Q: What is the target, and where does the binder sit?

A: It is an SSCRP protein, possibly just one domain of it. A helical minibinder of 77 residues lies across a strand and several neighbouring loops. Every structure and binding outcome here comes from prediction, not measurement.

Q: Here is the target sequence: MKFSLASTLLAAVAAVSAAPSKQLDDRSTPAELTFRFHAAAAQYDLSFPADGQFHETGNTELNVNLIDTPGINAMSQCEFKTNGAMALAPTLDTSGNPQVAVGPPQPIIAVKCWGSCVPIYGDCFINGVPQGACCSGYCAANKCRPFQVSVTY

And the starting binder: MSKELEEKIEEIKKLLEEGTDESRKKIIEVLIKMIRFGNFSVRIKNLALMYFKAVKKTNDMEEIKEDFEGFVKMVSQ

Backbone model:
């Protein structure tokens, strides 16, 4: 398509999706993820570790409009590499499984995710020993929370 | 805050006051509708998604109530 070639090196588009946990626990094995990338009449899967490194899809021809992102909050923990300007929006499938909508539809070149973080309600401390950064960024009363909690005095 | 968002927040608040397993399931349904169909910004939908994941991960209604206060503060900023 004519206008796909005008979408170049706007790395700032990739940064729109980035709110990663930067405090990786070097002692953890990264989670293995499998994302499904949907185009209008075709789809493909990518399995990759959530190790903070870009993993190429190997598919530069399909115009992806929707990505199944099980096992991670892709809007906060992943970055998608594209040649064009891209907007991502969170959504869910009919069963409540996480998805990311891609606008405009375009090839997804690569993805990276940070999955070596403590999930919501996981222990950020056990007996005073830190267990790693929370995926949410919020550790309160030794547990990871989805939001910053109010301090009670 | 939009009228639509205020209505969803009030609906969830009432369900939290009921505090039953059935009301928890209804909160999940409200959150799914907000994320899939709501006329909200990406930021608000991301916050709703965070709360949705929290509500699904715990059976502790007190945790869900406390995190609702955080959700409301975040969407109000």

Each trial is compared with the best design so far, the reference. The first swap is E63->K. Binder E63 touches target Y121 and forms a salt bridge with target K143. Is the variant predicted to bind more strongly or more weakly?

A: Far more weakly, with no reliable pose. Reversing the charge probably turns attraction to target K143 into repulsion. The start remains the reference.

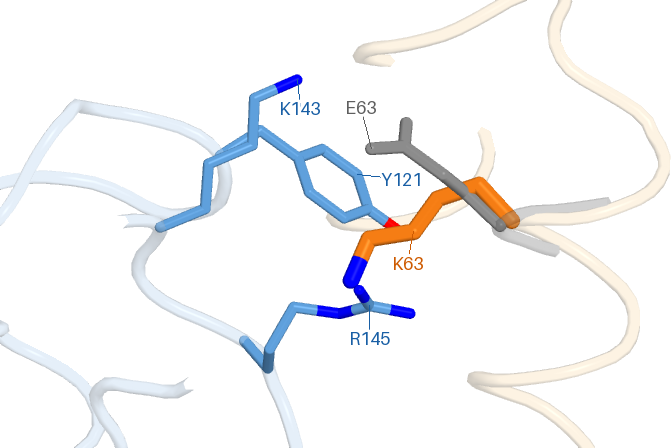
E63->K is overlaid on the earlier pose, with the old side chain gray, the new one orange, and target Y121, K143 and R145 blue. Here and below, any dashes link polar atoms that lie close in one sampled model; a bond that most other predictions lack is treated as absent in the text.

Q: Binder K53, in helix 3, only grazes target I72, N73 and I120. Does K53->P gain or lose predicted affinity?

A: It loses a great deal. Proline rests against target I120 and some contacts appear elsewhere, but binder L47 and A54 leave target F147 and P146, respectively. Proline probably distorts the helix that carries them.

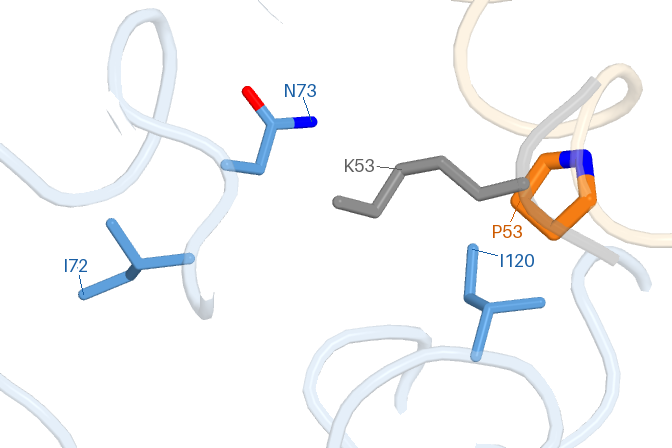
K53->P is shown with target I72, N73 and I120.

Q: Take L49->V/D67->I. Binder L49 brushes target N73, P90 and L92. Binder D67 hydrogen-bonds to target Y121, pairs with R145 and touches P146. How does modelled binding shift, if at all?

A: Sharply downward, leaving the pose uncertain. Isoleucine cannot replace aspartate's polar bonds, a plausible cause, though either swap could contribute.

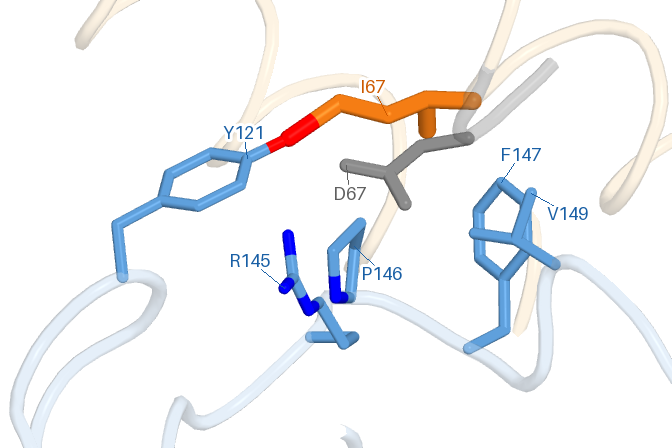
D67->I is shown with target Y121, R145, P146 and F147.

Q: In R36->Q/K45->R, binder R36 starts out bonded to the backbone of target L92 and lying along L92, D93 and T94, while binder K45 meets target P90. Is the prediction stronger or weaker?

A: Much weaker, without a dependable pose. Glutamine may be too short for the backbone bond, or arginine may fit poorly beside target P90.

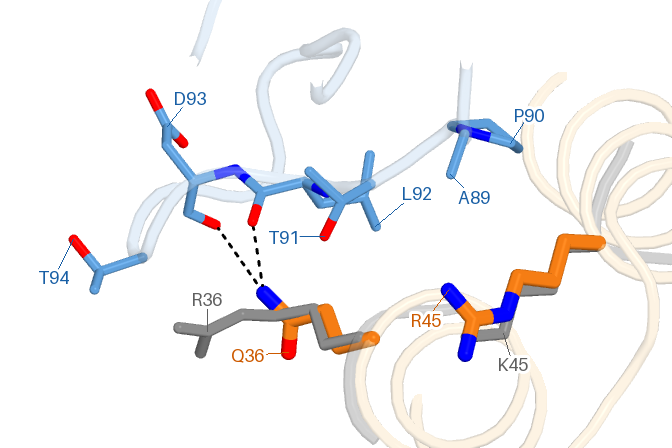
R36->Q/K45->R is shown with the target stretch from A89 to T94.

Q: Binder Y51 leans on target F147, and binder G70 skims target F147 and Q148. Is Y51->V/G70->E expected to gain or lose affinity?

A: To lose heavily. Both new residues touch target F147, and the glutamate hydrogen-bonds to target S150, but binder K57 leaves target Y121. The added bond may not make up for losing an aromatic ring or crowding the space glycine leaves.

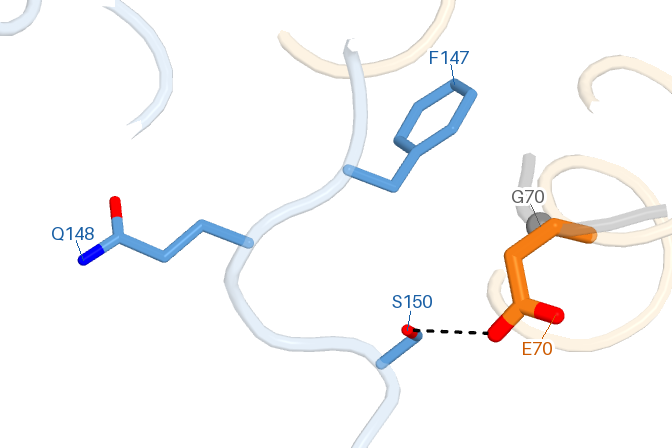
G70->E is shown with target F147, Q148 and S150.

Q: Binder I35 sits against target T91 and L92, and binder M74 against target F147. Which way does computed binding move with I35->R/M74->Y?

A: Far downward, and no trustworthy pose emerges. A charge beside the target's leucine and a rigid ring replacing flexible methionine could each disrupt the fit.

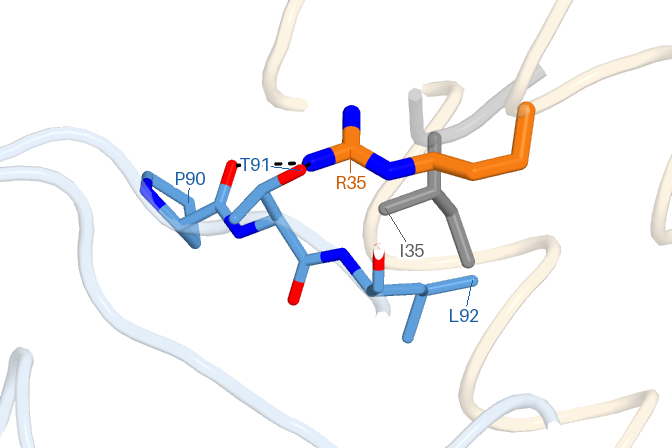
I35->R is shown with target P90, T91 and L92.

Q: Binder E66 forms a salt bridge with target R145. Does E66->Q make a stronger or weaker binder in the model?

A: Weaker. Glutamine still hydrogen-bonds to target R145 and touches V149, and binder E63 picks up a salt bridge to R145. Even so, a neutral side chain seems a poorer partner for that arginine than an acid.

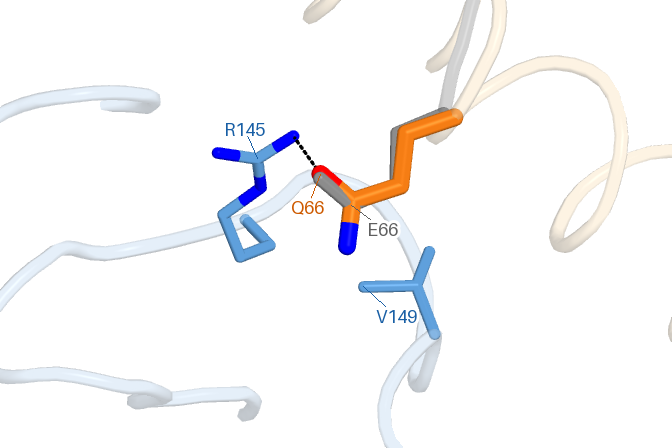
E66->Q is shown with target R145 and V149.

Q: R36->Y/A54->R changes the binder arginine that holds the target's L92 backbone and the alanine nestled against target Y121 and P146. Is predicted affinity gained or lost?

A: Lost, by a wide margin, with no reliable placement. Tyrosine may forfeit the backbone bond and arginine may overfill the alanine's space, but their effects cannot be separated.

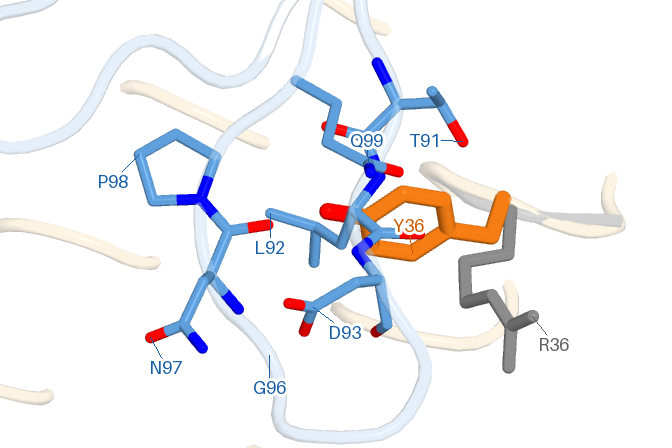
R36->Y is overlaid on the earlier pose, near target T91, L92, D93 and G96.

Q: How does modelled binding shift with A54->V alone, at that same contact with target Y121 and P146?

A: Steeply downward, and the pose is again uncertain. Valine is only modestly larger, which suggests very little room here. Its branched side chain also suits a helix less well.

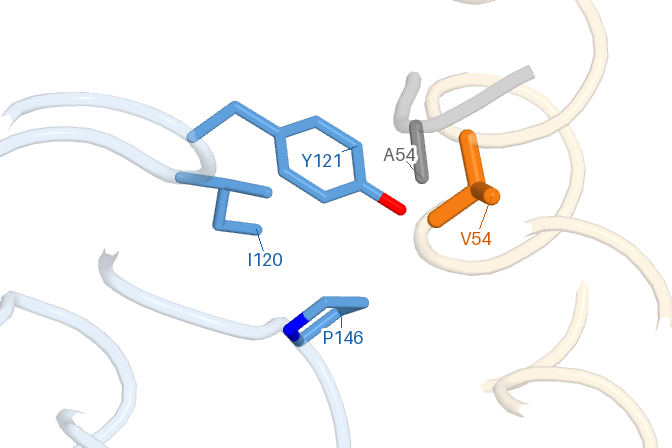
A54->V is shown with target I120, Y121 and P146.

Q: Binder E69, in helix 4, has no lasting contact with the target. Is E69->I predicted to be stronger or weaker?

A: Stronger, and it becomes the reference, so E69->I is carried forward. Isoleucine makes no consistent target contact either, so the contacts do not explain the gain.

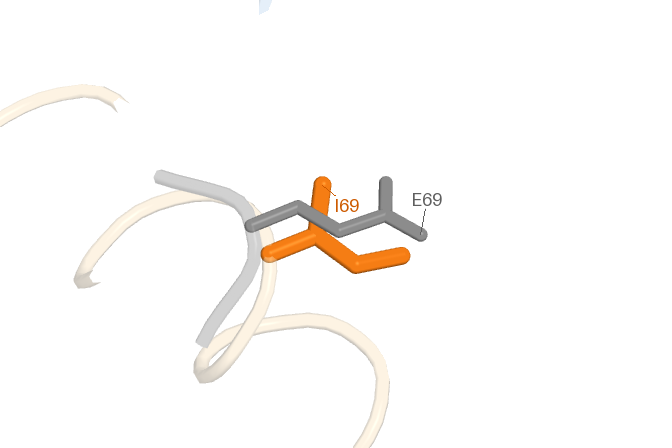
E69->I is shown with no target residue close enough to draw.

Q: D67->F replaces the binder aspartate that engages target Y121, R145 and P146. Does computed affinity rise or fall against the new reference?

A: It falls a long way. Phenylalanine finds no stable contact and the pose moves. Some contacts form around target P90 and G96, but binder M50 leaves target P146 and F147, and binder I35 leaves target T91. The aspartate's polar bonds probably hold the binder in position, consistent with the trial containing D67->I.

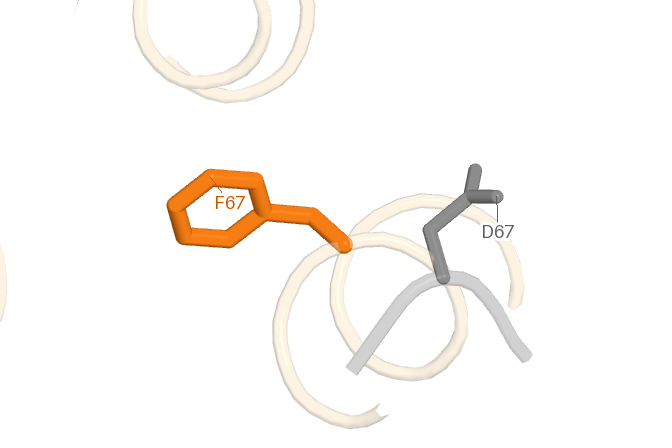
D67->F is shown with the old binder overlaid on the new pose and no target residue close enough to draw.

Q: Binder V42 touches target A89, and binder R36 has its bond to the target's L92 backbone. What shift in binding is predicted for R36->S/V42->P?

A: A large one downward. Proline keeps the contact with target A89 and binder N46 gains a hydrogen bond to target N73, but serine scarcely reaches target T91 and L92. The missing backbone bond is a likely cost, though proline may also matter.

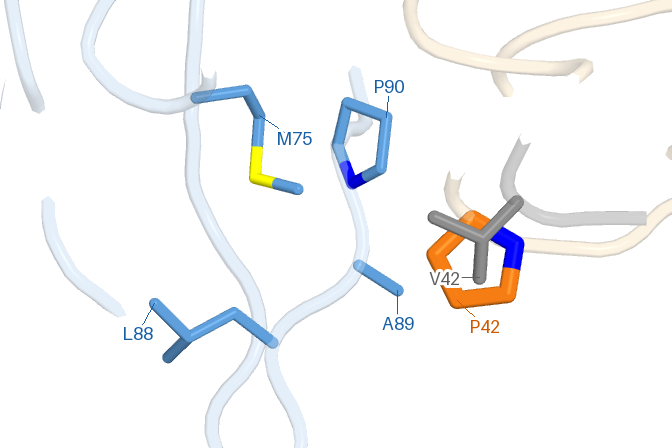
V42->P is shown with target M75, L88, A89 and P90.

Q: Binder L49 has only glancing contact with target N73, P90 and L92. Is L49->K expected to bind more strongly or more weakly?

A: Far more weakly, with no settled pose. Leucine may fill a sheltered, nonpolar space where a charge is costly. The earlier pair containing the shorter valine is compatible with that reading.

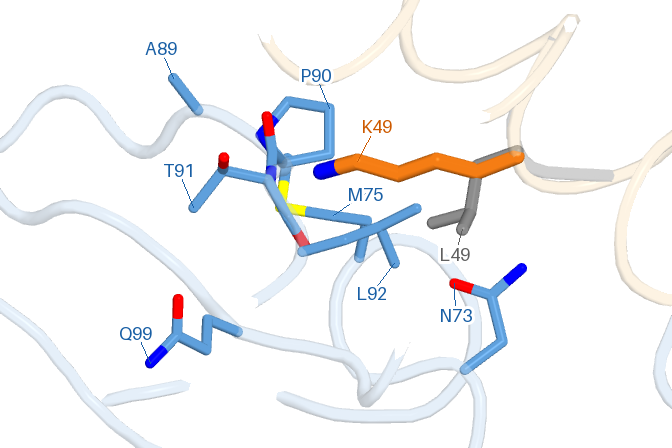
L49->K is overlaid on the earlier pose, near target N73, M75, P90 and L92.

Q: Binder Y51 and M74 both rest on target F147. Does Y51->F/M74->Q gain or lose modelled affinity?

A: It loses affinity. Phenylalanine stays against target F147, while glutamine only brushes target Y138 and F147. Thinner nonpolar cover may be responsible, but the missing tyrosine hydroxyl cannot be ruled out.

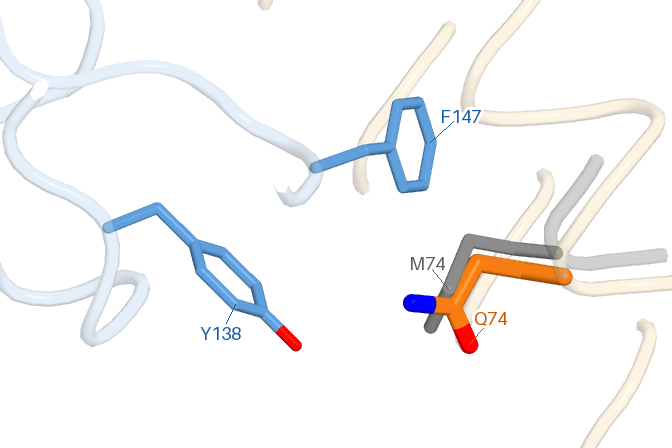
M74->Q is shown with target Y138 and F147.

Q: R36->M/M74->I alters the binder's contacts with the target's L92 backbone and F147 ring. How does predicted binding respond?

A: It drops sharply, and the binder cannot be placed with confidence. Methionine's side chain cannot donate arginine's hydrogen bond, and isoleucine has less reach than methionine, so either swap may be at fault.

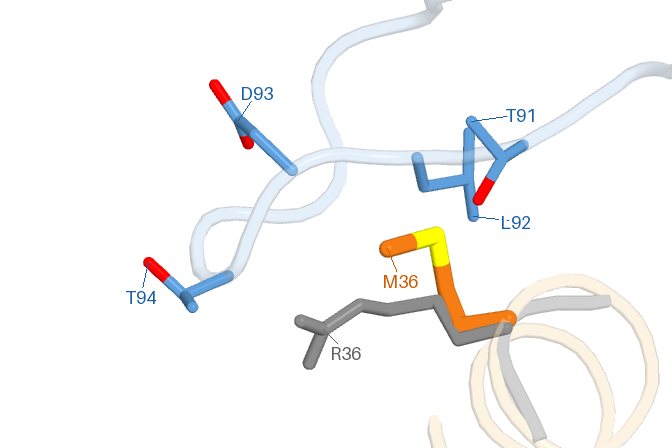
R36->M is overlaid on the earlier pose, near target T91, L92, D93 and T94.

Q: Binder I32, in helix 2, and F52, in helix 3, both touch target L92. Is I32->Y/F52->Y stronger or weaker in the prediction?

A: Stronger, and it becomes the reference. Both tyrosines keep contact with target L92. Binder Y32 also touches target G96 and hydrogen-bonds to the backbone of target D93, while binder Y52 bonds to the backbone of target G96. Binder R36 stops leaning on L92 but keeps its bond. Adding polar bonds while preserving nonpolar contact probably helps, though neither swap can be credited alone.

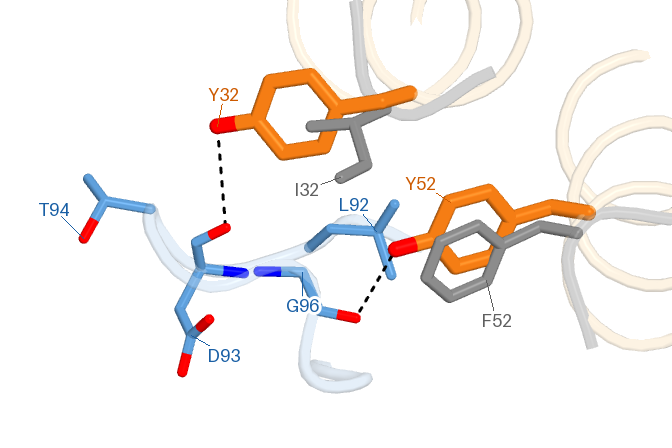
I32->Y/F52->Y is shown with target L92, D93, T94 and G96.

Q: Which design is best overall?

A: The one carrying I32->Y/F52->Y/E69->I, which is predicted to bind far better than the start and has a confidently modelled interface. Its sequence is: MSKELEEKIEEIKKLLEEGTDESRKKIIEVLYKMIRFGNFSVRIKNLALMYYKAVKKTNDMEEIKEDFIGFVKMVSQ

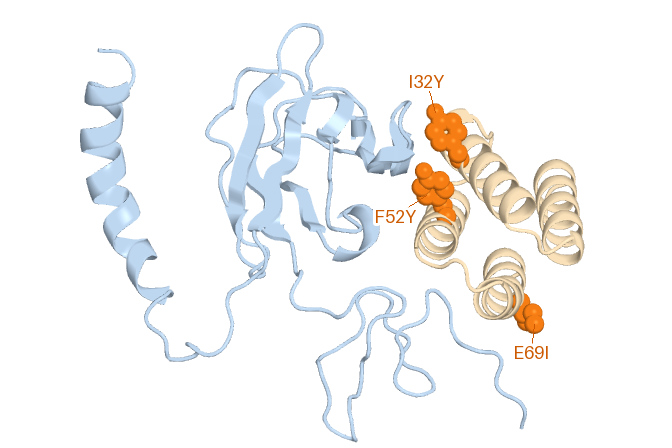
The final complex has the target in pale blue and the binder in pale orange, with the side chains from I32->Y/F52->Y/E69->I as orange spheres.

Q: What does this target want from a binder?

A: Along the target strand around L92, the predictions favor nonpolar contact combined with hydrogen bonds to the backbone. Binder Y32 and Y52 supply both, alongside I35 and R36. Every variant lacking R36 fares far worse, although each carries a second swap.

Around target Y121, K143 and R145, they favor acids at binder positions 63, 66 and 67, with a small alanine at 54. At target F147, they favor the nonpolar cover of binder L47, M50, Y51, F71 and M74, though of these only 51 and 74 are varied, and only in paired swaps. Away from the interface, isoleucine is preferred to glutamate at binder position 69.

The predictions argue against neutralizing or reversing the binder's interface acids, enlarging A54, putting proline in the middle of helix 3, or placing lysine at 49. Even a residue that hardly touches the target can be costly to change.